Scientist: Which surface of the target does the binder cover?

Colleague: Mostly hydrophobic side chains on the strands of a DUF6916 domain-containing protein from Pseudomonadota, plus the neighboring loops. Every structure here is computed, and every verdict on binding is a prediction from a modeled interface, not a measurement.

Scientist: The target is: MELLTLEHFAAHVNETYSAQLNDNEVPFVLVEARALSTRPQQGERAAFSLLFRNGSSFLFPQQIYMMRHDSIGEVGIFLVPVAREREGFLYQAIFN

The starting nanobody, numbered sequentially rather than by an antibody scheme, is: QVQLQQSGGGLVQAGGSLRLSCAASGRTSSIVYTGWFRQAPGKEREFVGGINFLDDTTTYADSVRGRFTISRDDAKATVYLQMNSLKPEDTAVYYCATAVLLSGGGLGVYEVIWGQGTQVTVSS

This is the structural model for those sequences.
Amino acid sequence: MELLTLEHFAAHVNETYSAQLNDNEVPFVLVEARALSTRPQQGERAAFSLLFRNGSSFLFPQQIYMMRHDSIGEVGIFLVPVAREREGFLYQAIFN
Amino acid sequence: QVQLQQSGGGLVQAGGSLRLSCAASGRTSSIVYTGWFRQAPGKEREFVGGINFLDDTTTYADSVRGRFTISRDDAKATVYLQMNSLKPEDTAVYYCATAVLLSGGGLGVYEVIWGQGTQVTVSS
């Protein structure tokens, strides 16, 4: 219902967000929360990006994941895989 | 803006079939993904399946693989969930959700839009 803002995430970097898939929890660790604009204009939410890490060798597809964390409750987040790491992959969400 | 209208739910006996529709209106060319989710009373909303519009790749939750099929009709801006071999455990409110590319800045910014939900009830 309420718009998510960078402040919902910024204090929770390095915390794990859970996605429910196939009766399992898939962990996504929030590794970065970054503003994409330096000055929000006229009451609009400032655009921001989130970067999540999952260490599995399985590449989770681009899709909407139902993500859970105490800071946001449960929300659908569209994740896009953006990089491979030595262990696992990074996934980006962008909010405007 | 994109709005979603769902239809096709109802009551069906176990073993039966239903087709759910998720019809989009507005800036439908901006849609890049549609997913189906369901929520039984007292439970968390769970992923059922989805389709990526770039390549029409579909994915499904294990509990529905082989029974449910996602397709789309671009002319009608509609995504379908064909549900076959229905079980009482499939009883839930079903939601479609879209990821919509927001224009105006050159960056790929996405918004998630939810349909209103439709009840599916499978009697034993």

What do the binder changes Tyr33→Ile and Gly108→Lys do?

Colleague: They are predicted to be very damaging. Tyr33, in CDR1, rests against target Gln63, Ile64 and Phe78, while Gly108, in CDR3, grazes target Ile94. The variant has no reliable pose, so its contacts are unknown.

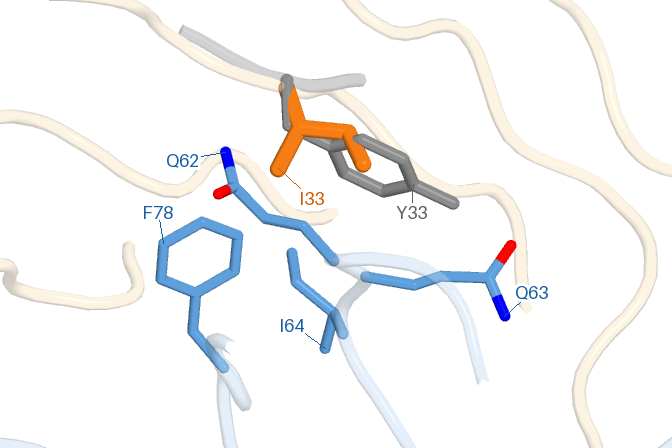
Tyr33→Ile near target Gln63, Ile64 and Phe78, with the old side chain gray, the new one orange and target residues blue. Throughout, dashed lines are the polar contacts of just the one model drawn; the description keeps to bonds found in a majority of the models.

Scientist: And Val32→Leu with Ala99→Leu?

Colleague: That scores far below the start. Both original residues, in CDR1 and CDR3 respectively, touch target Phe78. No dependable pose emerges; larger side chains may crowd that ring.

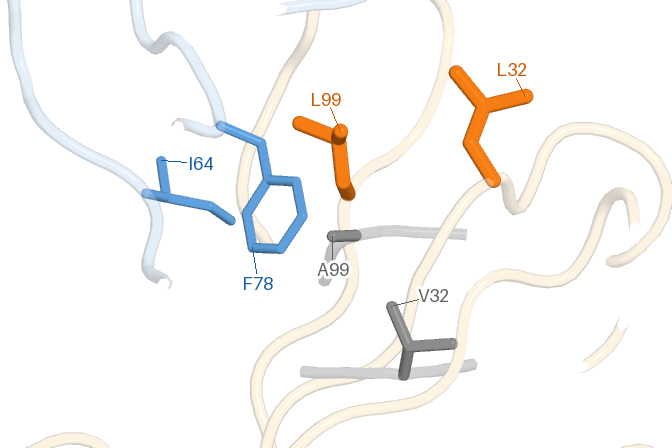
Val32→Leu and Ala99→Leu near target Ile64 and Phe78.

Scientist: What about Tyr33→Met and Thr59→Glu?

Colleague: They are expected to hurt badly, and the placement is uncertain. Flexible methionine may substitute poorly for a flat ring, but the trial also puts a charge in CDR2, where Thr59 brushes target Pro61 and Gln63.

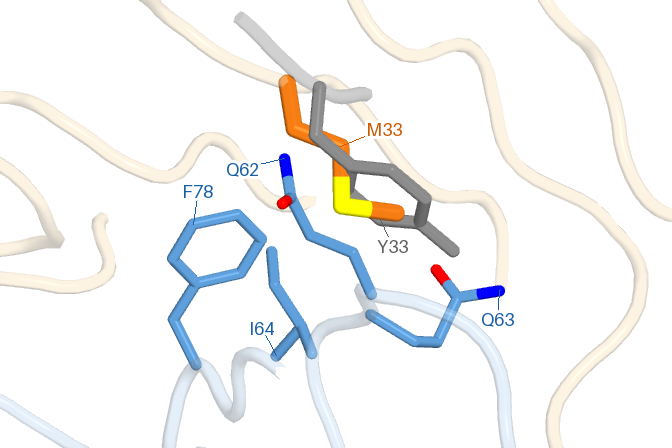
Tyr33→Met beside target Gln63, Ile64 and Phe78.

Scientist: Tyr33→Pro with Tyr110→Leu?

Colleague: A large drop in affinity is expected. Tyr110, in CDR3, lies against target Phe78, as Tyr33 does. Removing both rings may leave it poorly covered, though there is no trustworthy pose to check.

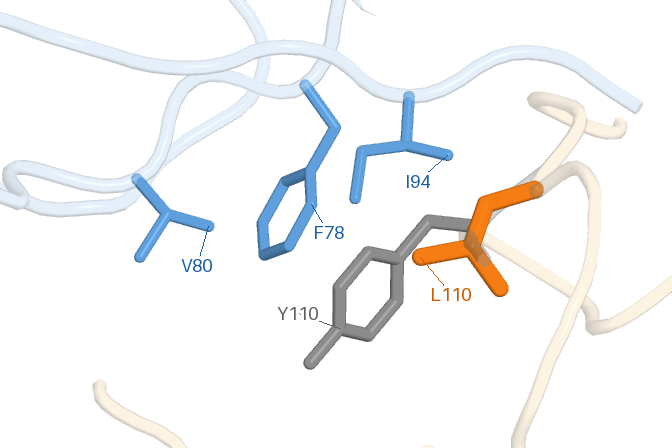
Tyr110→Leu near target Phe78, Val80 and Ile94, overlaid on the earlier design's pose.

Scientist: How do Leu54→Arg and Gly108→Arg fare?

Colleague: They are predicted to be advantageous and are carried forward. Position 54, in CDR2, has no stable contact either way, and Arg108 only skims target Ile94, as glycine does. Binder Val109 gains packing on target Phe95, so CDR3 may settle better.

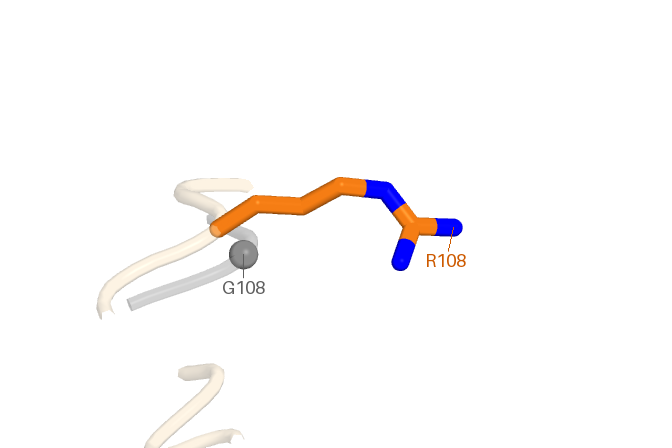
Gly108→Arg, with no target residue close enough to draw.

Scientist: What happens with Asp55→Gly and Glu111→His?

Colleague: The pair scores above the best design so far and is kept. Two negative charges go, from CDR2 and CDR3, but neither position touches the target consistently before or after, so contacts don't explain the gain.

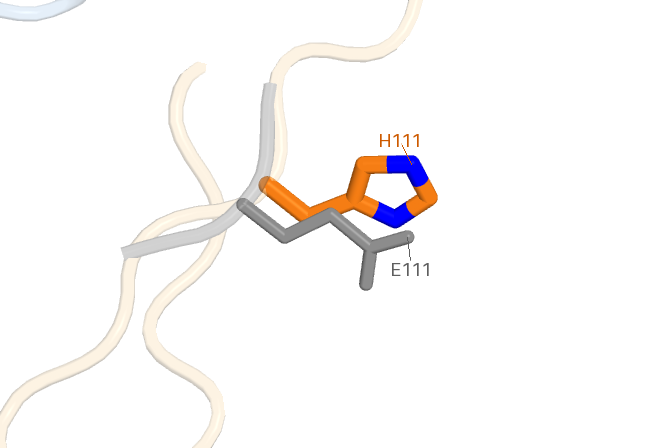
Glu111→His, with no target residue within drawing range.

Scientist: And Asn52→Tyr with Leu107→Trp?

Colleague: They are predicted to be very harmful. In CDR2, Asn52 hydrogen-bonds to both the backbone and side chain of target Gln62; tyrosine keeps only the backbone bond. In CDR3, Trp107 packs against target Leu36 and Ile94, where leucine makes only glancing contacts. Binder Ala99 gains target Ile64, but binder Val32 loses Phe78. The added bulk may displace a better fit.

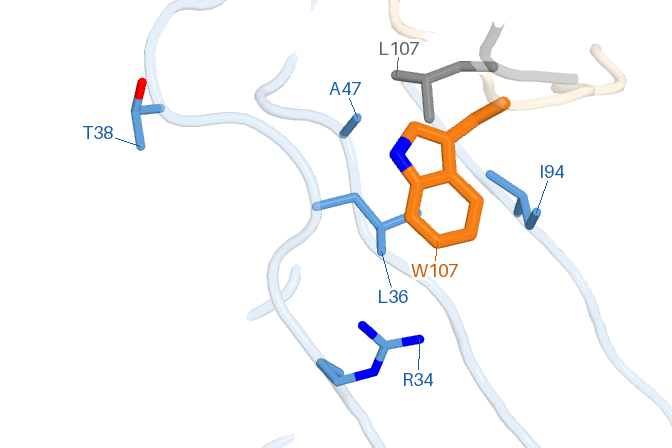
Leu107→Trp among target Leu36, Thr38, Ala47 and Ile94.

Scientist: Suppose Asn52→Tyr comes with Tyr33→Val?

Colleague: That scores far below the best design so far, without a credible pose. Valine is much shorter than the ring it replaces, and the amide that bonds to target Gln62 is gone too. Either could matter.

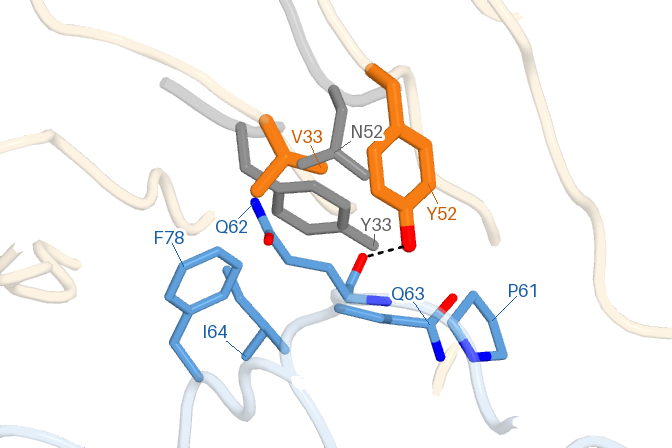
Tyr33→Val and Asn52→Tyr near target Gln62, Gln63, Ile64 and Phe78.

Scientist: What of Tyr33→Lys and Ala97→Gly?

Colleague: They are expected to reduce affinity sharply. The pose is unresolved, but lysine would bring a charge toward hydrophobic target Ile64 and Phe78. Glycine may also loosen the base of CDR3, where Ala97 grazes Ile64.

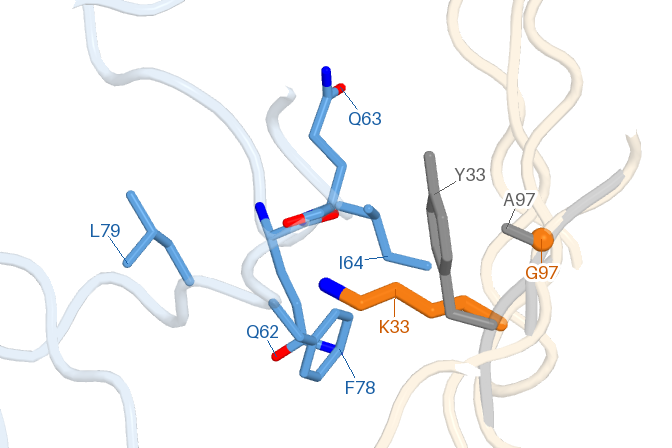
Tyr33→Lys and Ala97→Gly near target Gln63, Ile64 and Phe78, superimposed on the earlier design's pose.

Scientist: Thr59→Asn with Tyr110→Met?

Colleague: The prediction is severe damage. Asn59 gains a hydrogen bond to target Gln63. Met110 still touches target Phe78, but lacks the backbone hydrogen bond that Tyr110 now makes with target Ile94. In the framework, Phe47 loses target Leu21, and Asp62 loses its packing on target Asn22. Perhaps the whole binder shifts.

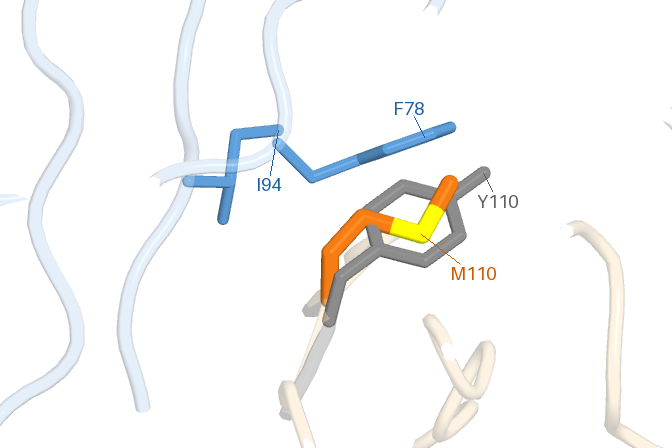
Tyr110→Met beside target Phe78 and Ile94.

Scientist: How about Gly55→Arg and Thr58→Ile?

Colleague: These CDR2 changes are expected to hurt. Arg55 newly brushes target Gln62, while position 58 stays out of contact. Binder Ala99 picks up target Ile64, but Asn52's bond to the Gln62 side chain and Tyr110's backbone bond to Ile94 both disappear, which may explain the cost.

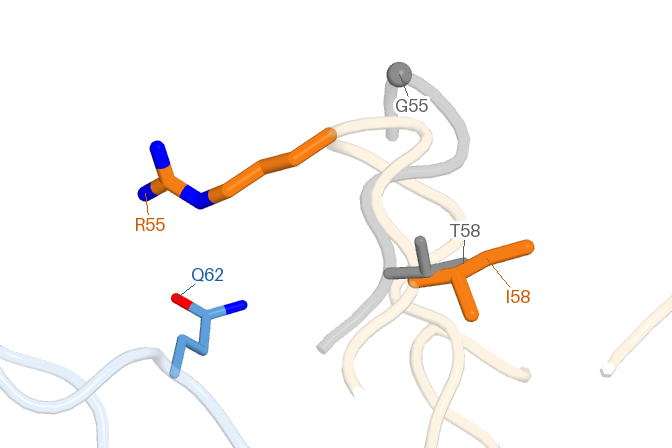
Gly55→Arg and Thr58→Ile with target Gln62.

Scientist: And Ser103→Arg with Gly104→Pro?

Colleague: They are expected to enhance affinity and join the best design so far. Neither original CDR3 residue has a lasting contact, nor does Arg103, and Pro104 just reaches target Asn96. Proline may stiffen the loop, though contacts explain little here.

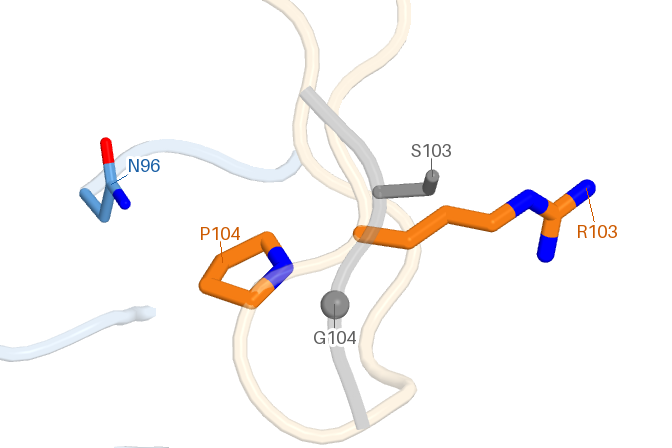
Ser103→Arg and Gly104→Pro near target Asn96.

Scientist: What do Thr98→Glu and Tyr110→Arg do?

Colleague: They are predicted to be highly damaging, with no convincing pose. Tyr110 now covers target Phe78 and Val80, and Thr98, in CDR3, grazes target Ile64. Charges probably suit these oily surroundings poorly.

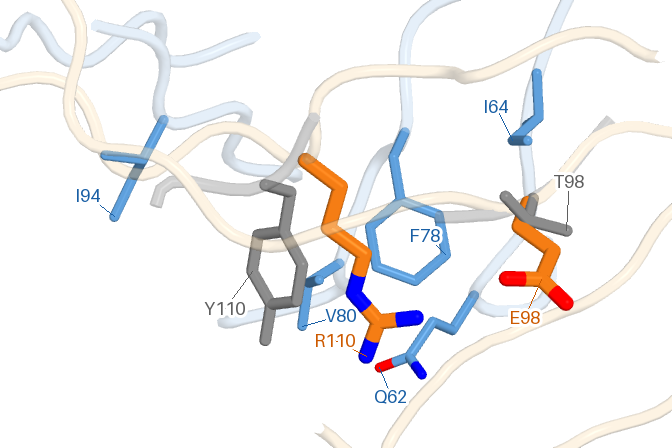
Thr98→Glu and Tyr110→Arg near target Ile64, Phe78, Val80 and Ile94, laid over the earlier design's pose.

Scientist: And Tyr110→Arg with His111→Val?

Colleague: This also scores far below the best design so far. Arg110 retains packing on target Phe78 and Val80, but not the backbone bond to Ile94. His111 by now hydrogen-bonds to target Asn96, which valine's nonpolar side chain merely skims. Both losses may weaken CDR3's hold.

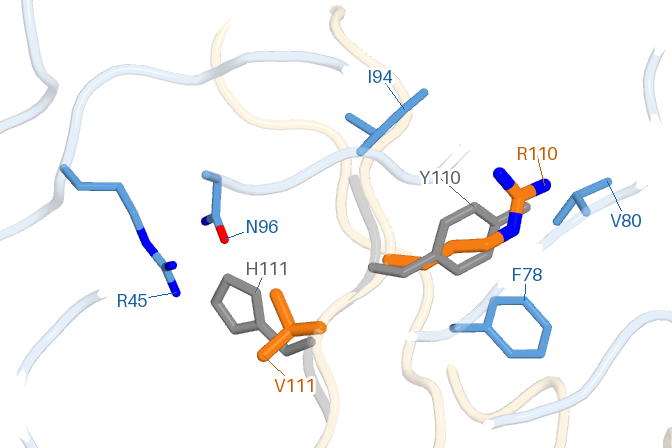
Tyr110→Arg and His111→Val near target Phe78, Val80, Ile94 and Asn96.

Scientist: What about Tyr33→Lys with Val112→Tyr?

Colleague: They are expected to hurt greatly. Tyr33 and CDR3's Val112 both rest on target Ile64, so it would face a charge and extra bulk together. That is an inference, as the pose is unreliable.

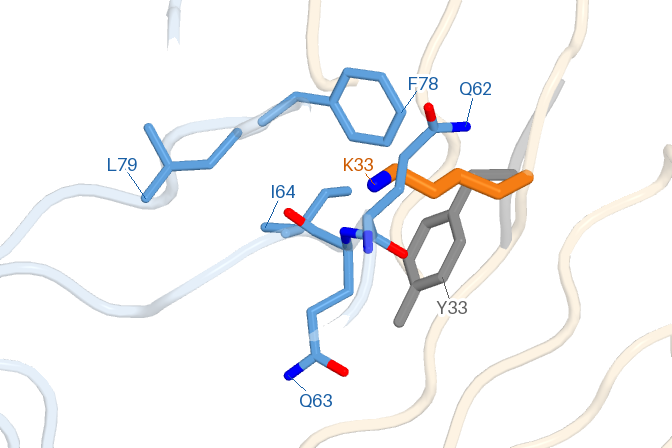
Tyr33→Lys near target Gln63, Ile64 and Phe78, placed on the earlier design's pose.

Scientist: Tyr33→Leu and His111→Leu?

Colleague: The predicted harm is large. Leu33 keeps tyrosine's contacts with target Gln63, Ile64 and Phe78, but Leu111 loses the bond to Asn96, and binder Phe47 comes away from target Leu21. The missing bond or the smaller surface at 33 could be responsible.

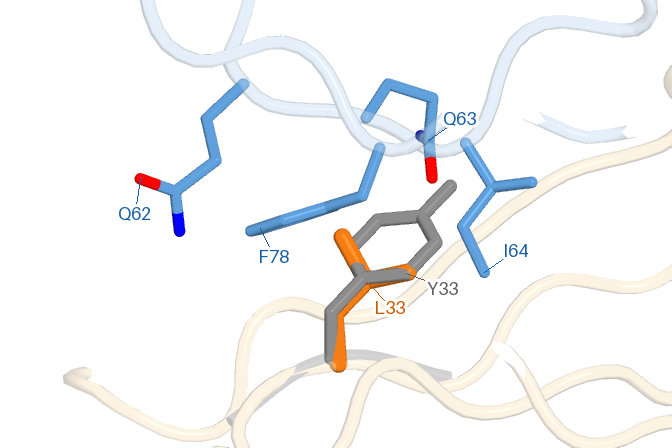
Tyr33→Leu against target Gln63, Ile64 and Phe78.

Scientist: Which design comes out best?

Colleague: The one carrying Leu54→Arg, Asp55→Gly, Ser103→Arg, Gly104→Pro, Gly108→Arg and Glu111→His. It scores far above the start, with a confidently predicted interface: QVQLQQSGGGLVQAGGSLRLSCAASGRTSSIVYTGWFRQAPGKEREFVGGINFRGDTTTYADSVRGRFTISRDDAKATVYLQMNSLKPEDTAVYYCATAVLLRPGGLRVYHVIWGQGTQVTVSS

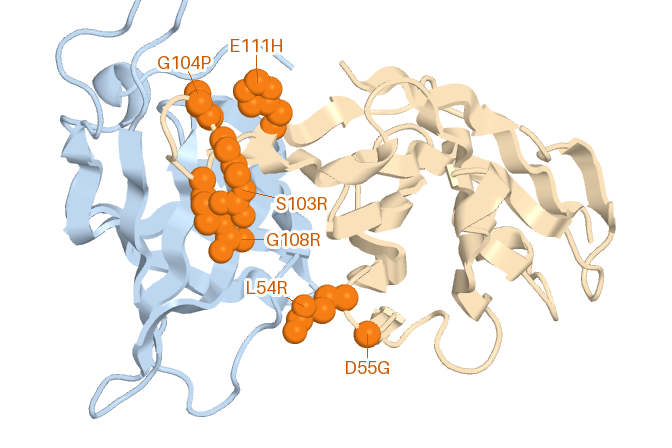
The final complex, with the target pale blue, the binder pale orange and side chains differing from the start as orange spheres.

Scientist: So what does this target want from a binder?

Colleague: The predictions favor hydrophobic cover for target Ile64 and Phe78: binder Tyr33 and Tyr110, with compact Val32, Ala99 and Val112. Every trial replacing either tyrosine scores far lower, though changes always come in pairs, so none is isolated.

The favored design also keeps Asn52 bonded to target Gln62, His111 to Asn96, and Tyr110's backbone to Ile94, with Val109 packed alongside. Its framework Phe37, Arg45, Phe47 and Trp114 cover a patch including target Met66 and Leu21, and Glu44 forms a salt bridge with target Arg68, though those binder positions are untested.

The predicted gains come from peripheral loop positions and all make the binder more positive, but the Arg55 trial suggests that charge alone is not enough. The predictions favor varying those edges while avoiding extra bulk or charge on the hydrophobic center, and any loss of the surrounding hydrogen bonds.